# A nanobody against LSm3

The target is U6 snRNA-associated Sm-like protein LSm3, a subunit of eukaryotic RNA-binding LSm rings. The nanobody's site lies mostly on beta strands and mixes hydrophobic and charged side chains.

Target sequence: MADETEQVPAINVKEPLDLIRLSLDERIYVKMRNERELRGRLHAYDQHLNMVLGEAEETVTTVEIDEETYEEVYRTTKRNISMLFVRGDGVILVSPPSMRAPI

Starting binder: QLQLVESGGGLVQAGGSLRLSCTASGSTFAMGWFRQGPGKEREFVASIRWDSGSTYYADSVKGRFTISRDNAKNTLYLQMNSLKSEDTAVYYCAAVVGDGEVVEFSHWGKGTRVTVSS

Here is the predicted structure of the unmutated complex.
Amino acid sequence: MADETEQVPAINVKEPLDLIRLSLDERIYVKMRNERELRGRLHAYDQHLNMVLGEAEETVTTVEIDEETYEEVYRTTKRNISMLFVRGDGVILVSPPSMRAPI
Amino acid sequence: QLQLVESGGGLVQAGGSLRLSCTASGSTFAMGWFRQGPGKEREFVASIRWDSGSTYYADSVKGRFTISRDNAKNTLYLQMNSLKSEDTAVYYCAAVVGDGEVVEFSHWGKGTRVTVSS
């Protein structure tokens, strides 16, 4: 049984998971490898950063080379997904949306 | 094609218990329970990874609900204790079949209704 959820620890953020625990039921930002970004409500997570996100927006950016100009062309694809399971082994960064404040 | 069949819903008094079941017709990476109350959006309840058995719960049900599985029967369970009127909803079984880093709960059952009366 993991019983740490009901106790307010002393102000001692020793692990990245402490910040994620505070973000339960909040919208978060998740940077994945391969230029994939997610924004969604954090429903659940584990110690390996496997996560369940709801009301999610996935943004994937790809780079193609224009065959005529040899210039890089960036393409962004966005998808809205009702419920996602996120594998932790692909996660680079997790942050609350407030840390990325609307600009 | 993967099919999910829920059972176990019904009418129960507040403080009571119910156990939901969901049988899957094929392999899954993870399964979970979701619910939709009257006039509300569908919300996450609990999920379990099929290989590891790791469990995940919404805060609103922690300590009251237990998700579990029976690998031999390919069946997912939700034990719901200390039920409240707020738990009244249609409960859906859902499954993740893909093995990518970001995968959708893409397969859904038809739902089973749970009504909690005062």

Numbering is sequential along each chain, with no antibody scheme. All structures and outcomes here are computed predictions, and real binding may differ.

## The binder's strand face and long loop

The first variant puts leucine in place of binder Arg49, which rests on target Phe85 near the like-charged Arg87. No net effect on binding is predicted. Leucine keeps the Phe85 contact, so relieving that repulsion seems insufficient alone.

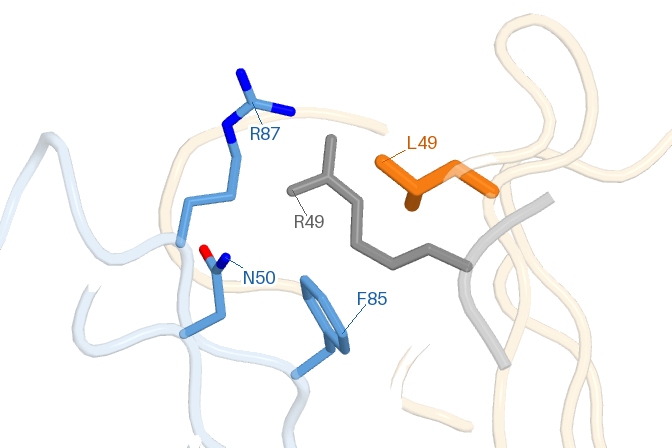
Leucine (orange) in place of Arg49 (gray), with target Asn50, Phe85 and Arg87 (blue). Here and below, any dashes link polar atoms that lie close in one sampled model; the text goes by what most predictions agree on, which may be fewer bonds.

Valine replaces binder Glu104, which touches target Ile81. Predicted binding is far weaker than in the running best. The binder cannot be placed reliably, leaving the cause unclear.

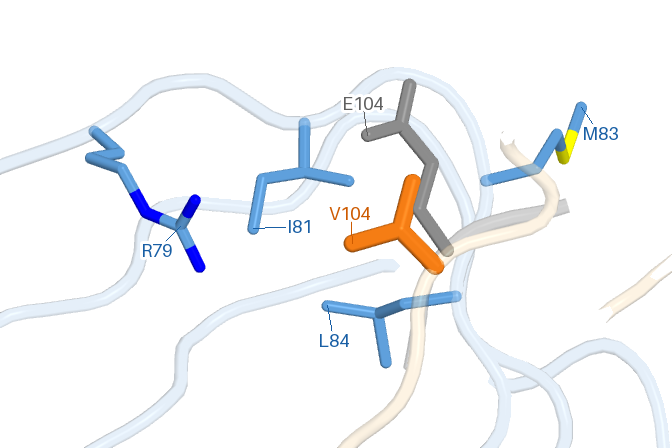
Valine in place of Glu104, with target Arg79, Ile81 and Met83.

Binder Val102 lies against target Met32, Arg36, Leu38 and Leu84. With phenylalanine in its place, modeled binding stays about level. The ring also reaches target Glu58 and Val86, but extra bulk alone apparently gains little.

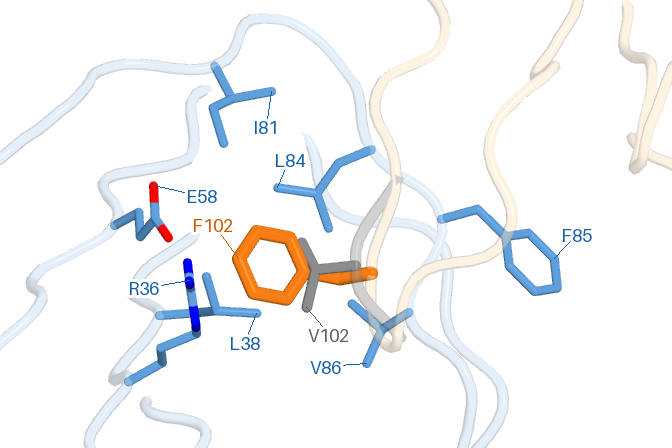
Phenylalanine in place of Val102, with target Arg36, Glu58 and Val86.

Tyrosine in place of Val102, in the same pocket, is predicted to enhance binding greatly and becomes the running best. It matches phenylalanine's contacts and adds hydrogen bonds to target Arg36 and Glu58. In this background, the gain probably comes from a hydroxyl that suits the pocket's polar residues.

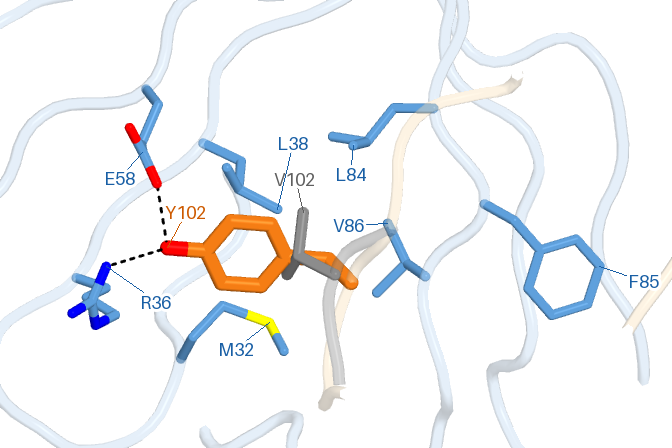
Tyrosine in place of Val102, with target Arg36, Leu38 and Glu58.

The binder is changed by aspartate in place of both Ser52 and Glu101, and valine in place of the pocket's Tyr102. Ser52 has no stable contact, while Glu101 forms a salt bridge with target Arg33, bonds to Arg87's backbone and touches Gly90. A large predicted impairment follows. Asp52 finds no steady partner, Asp101 keeps both bonds, and Val102 loses tyrosine's hydrogen bonds, a plausible cause that is not isolated here.

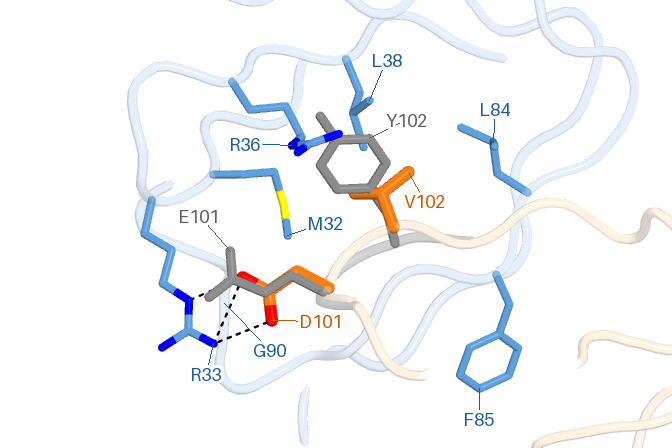
Valine and aspartate in place of Tyr102 and Glu101, with target Arg33 and Arg36.

With isoleucine replacing the hydrogen-bonded Tyr102, the modeled association is far weaker than in the running best. Isoleucine lacks those bonds and misses target Met32 and Leu84, suggesting a poorer fit.

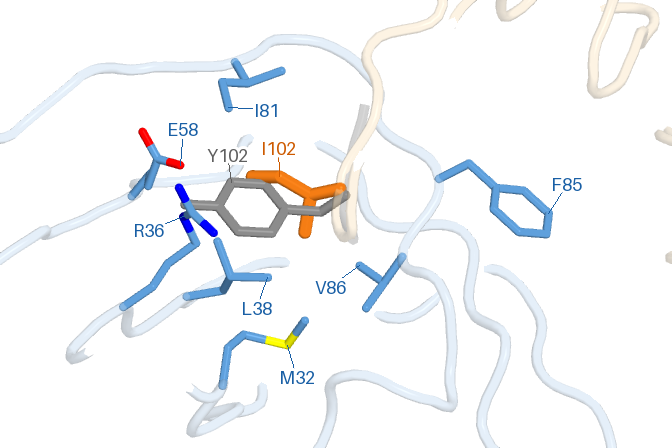
Isoleucine in place of Tyr102, with target Arg36, Leu38 and Glu58.

Binder Gly100 only grazes target Arg87. With leucine in its place, predicted binding falls. The contact is unchanged and offers no explanation, though the loop may need glycine's flexibility.

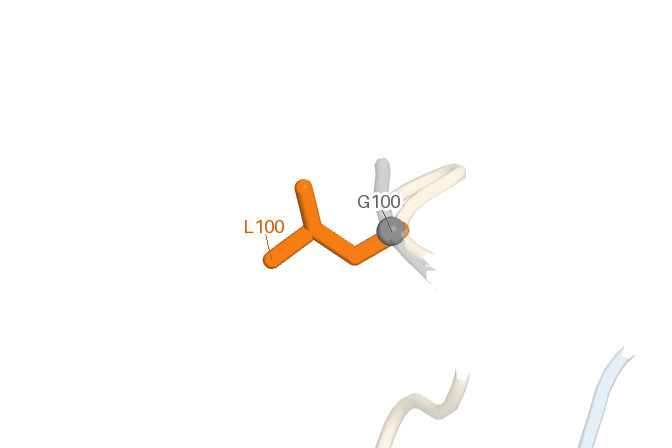
Leucine in place of Gly100, with no target residue close enough to draw.

Next comes aspartate alone in place of Glu101, the binder's link to target Arg33, Arg87 and Gly90. It is predicted to enhance binding and is carried forward. The salt bridge and backbone bond persist, and Asp101 now lies against Arg33. The shorter side chain may seat the charge pair better, despite the like-charged target Asp89 nearby.

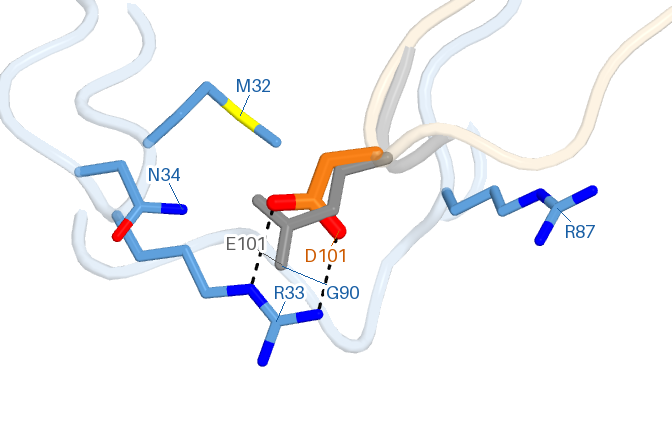
Aspartate in place of Glu101, with target Arg33, Arg87 and Gly90.

## Around target Phe85 and the neighboring pocket

The binder is changed by phenylalanine in place of Arg49, leucine in place of Val103 and glutamine in place of Glu104. In the running best, these respectively hydrogen-bond to target Asn50, pair with Phe85's backbone and touch Ile81. A predicted enhancement follows, and all three are kept.

Leu103 and Gln104 preserve their predecessors' contacts. Phe49 spreads across target Asn50, Met51, Val52 and Phe85, while binder Phe29 gains target Asn50 and Val86. Broader packing may explain the gain, although no substitution is tested alone.

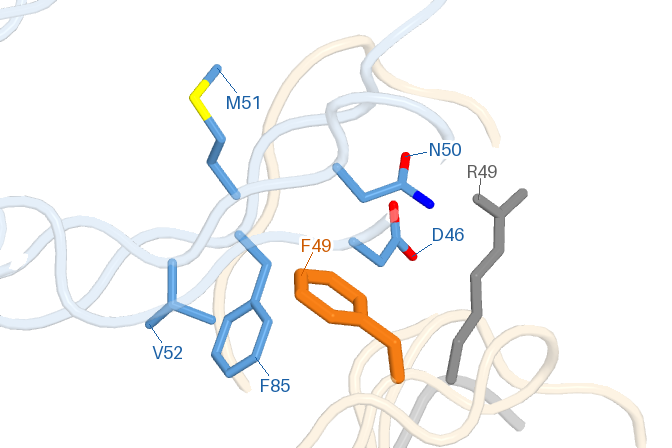
Phenylalanine in place of Arg49, with target Asn50, Met51, Val52 and Phe85.

Valine now replaces Tyr102, still bonded to target Arg36 and Glu58. Predicted binding is about as strong as in the running best, which keeps tyrosine. Valine touches target Arg36, Leu38 and Leu84 without hydrogen bonding. Perhaps the improved interface elsewhere makes this pocket less decisive.

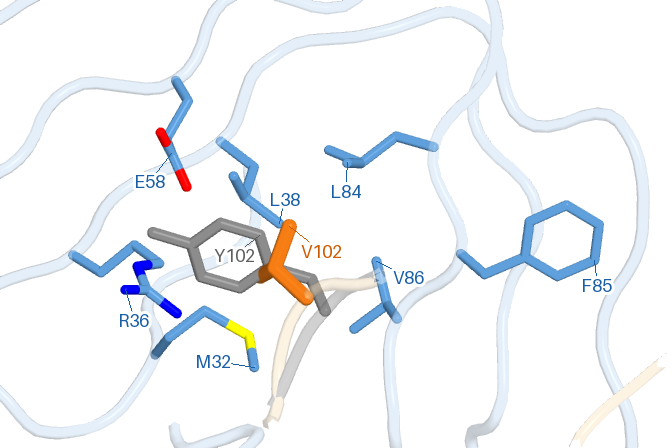
Valine in place of Tyr102, with target Arg36, Glu58 and Leu84.

Binder Phe105 leans on target Phe85. With glutamate in its place, predicted binding falls sharply. The binder shifts, and Glu105 touches target Ile81 and forms a salt bridge with Arg79. That charge pair apparently cannot make up for the lost aromatic packing.

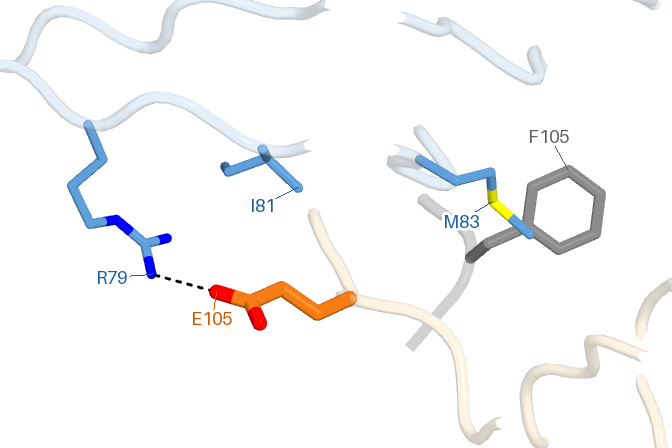
Glutamate in place of Phe105, with target Arg79 and Ile81 and the old binder overlaid on the new pose.

Isoleucine replaces both binder Phe29 and Tyr56, and methionine replaces Phe105. On the target, Phe29 covers Asn50 and Phe85 through Arg87, Tyr56 bonds to His43 and touches Ala44 and Met83, and Phe105 meets Phe85. The combination is predicted to impair binding greatly.

In a shifted pose, Ile29 merely brushes target Arg87, Ile56 lies along Ala44 through Asp46 without the His43 bond, and Met105 contacts Met83 and Phe85. Losing broad aromatic surfaces probably matters, but their shares cannot be separated.

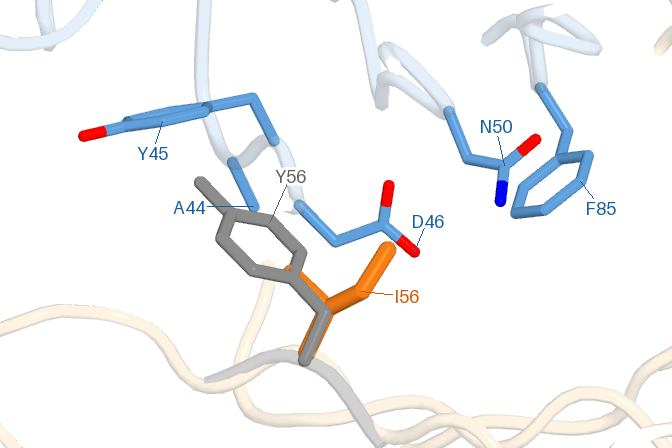
Isoleucine in place of Tyr56, with target Ala44, Tyr45 and Asp46 and the old binder overlaid on the new pose.

The binder is changed by alanine in place of Val96, another neighbor of target Phe85. No net effect on binding is predicted. Alanine scarcely reaches the ring, suggesting this contact is dispensable.

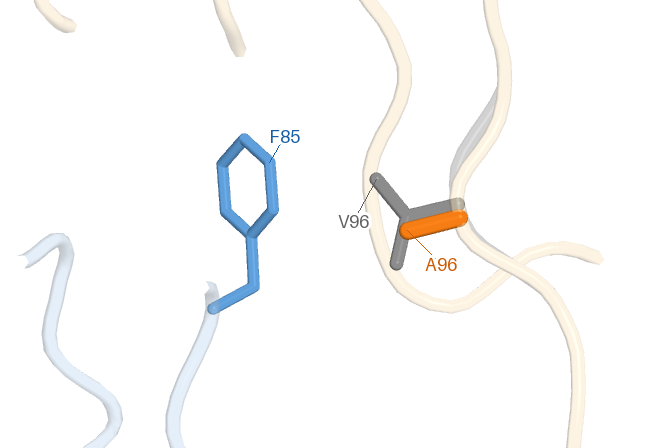
Alanine in place of Val96, with target Phe85.

Alanine replaces binder Phe49, tyrosine replaces Thr55 and histidine replaces Asp101. The old residues respectively cover the target's Asn50 patch, skim Ala44 and pair with Arg33. Modeled binding is far weaker than in the running best.

Ala49 retains only target Phe85, Tyr55 has no lasting contact, and His101 trades the salt bridge for a hydrogen bond to target Asp89. Lost packing and lost charge pairing may both contribute.

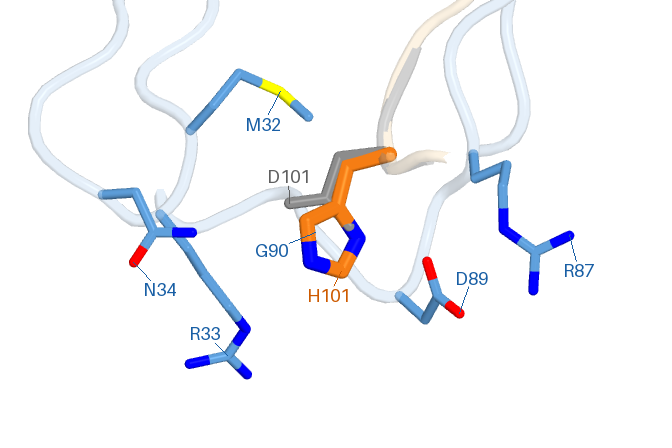
Histidine in place of Asp101, with target Arg33, Asp89 and Gly90.

Binder Phe49 spans target Asn50, Met51, Val52 and Phe85. With tyrosine in its place, predicted binding falls steeply. Only the Phe85 contact survives, and binder Phe29 loses target Asn50 and Val86. The patch probably accommodates a plain ring better than one bearing a hydroxyl.

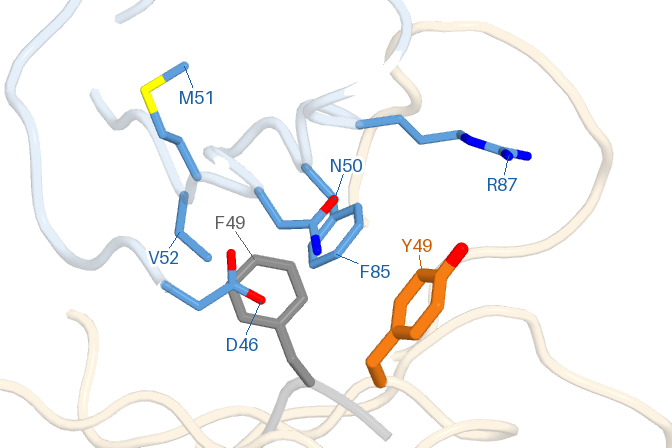
Tyrosine in place of Phe49, with target Asn50, Val52 and Phe85.

Lysine in place of binder Ser47, which sits against target Phe85, is predicted to impair binding severely. No dependable pose emerges, but a long, charged side chain may not fit beside that ring.

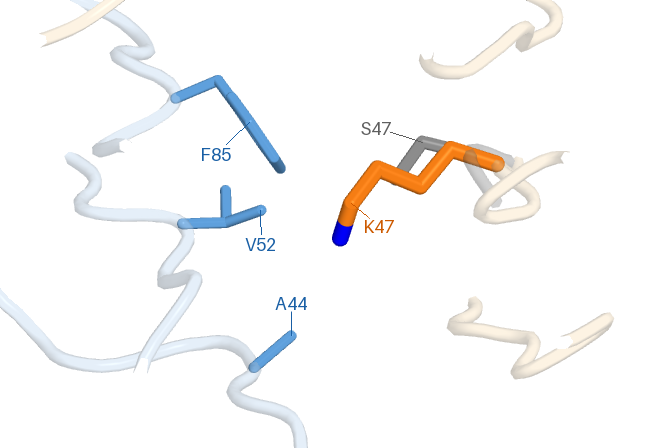
Lysine in place of Ser47, with target Ala44, Val52 and Phe85.

The binder is changed by threonine in place of Phe49, glutamate in place of Val96 and tryptophan in place of Gln104. The first two positions contact target Phe85, and the third Ile81. A large predicted impairment follows. The arrangement is too uncertain to interpret, though added polarity around Phe85 could be costly.

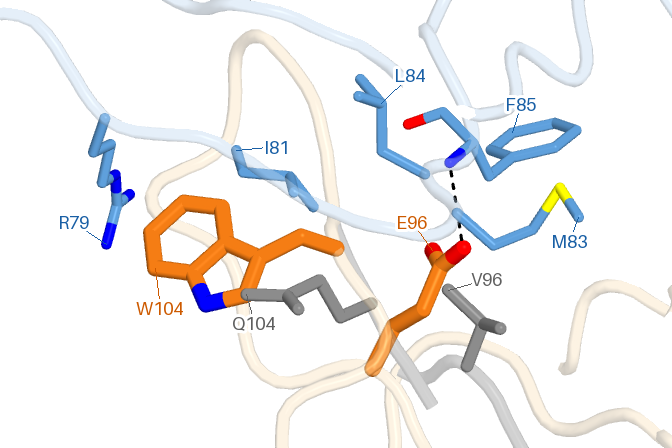
Tryptophan and glutamate in place of Gln104 and Val96, with target Ile81 and Phe85.

Arginine replaces binder Phe49 on the target's Asn50 patch, while valine replaces both Tyr102 in the pocket and Leu103 along target Phe85's backbone. Predicted binding is far weaker than in the running best.

Val103 keeps the backbone bond, Val102 loses the pocket's hydrogen bonds, and Arg49 touches only target Phe85, near the like-charged Arg87. Since Val102 alone is tolerated in this background, position 49 is a likely contributor, possibly together with the others.

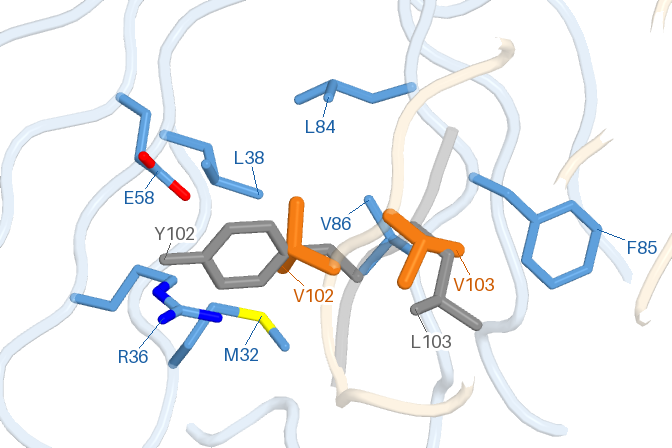
Valine in place of both Tyr102 and Leu103, with target Arg36, Glu58 and Phe85.

## The whole interface

The overall best carries Phe49, Asp101, Tyr102, Leu103 and Gln104. It is predicted to bind far better than the start, with a confidently modeled interface.

Final binder: QLQLVESGGGLVQAGGSLRLSCTASGSTFAMGWFRQGPGKEREFVASIFWDSGSTYYADSVKGRFTISRDNAKNTLYLQMNSLKSEDTAVYYCAAVVGDGDYLQFSHWGKGTRVTVSS

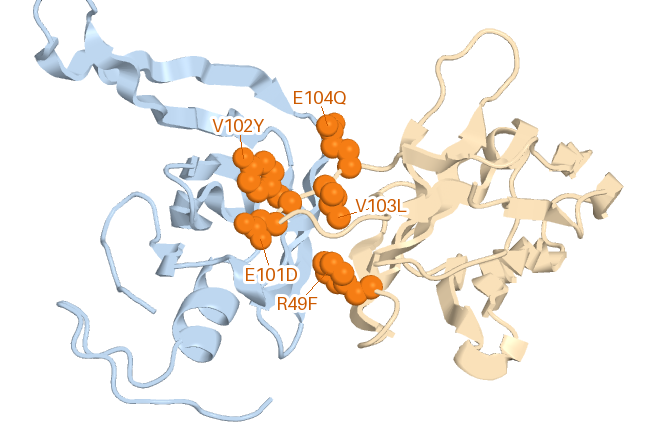
The final complex, with the target pale blue, the binder pale orange and substituted side chains as orange spheres.

The predictions favor surrounding target Phe85 with phenylalanines at binder positions 49 and 105 and a small residue at 47. Aromatics at 29 and 56 look useful, though they are only tested in combination. In the binder's long loop, the predictions favor glycine at 100, aspartate at 101 facing target Arg33, and backbone pairing at 101 and 103. Tyrosine at 102 suits the partly polar pocket, although its advantage over valine fades in the final background.

Substitutions predicted to weaken binding on their own, and so best avoided, are lysine at 47, tyrosine at 49, leucine at 100, isoleucine at 102, valine at 104 and glutamate at 105.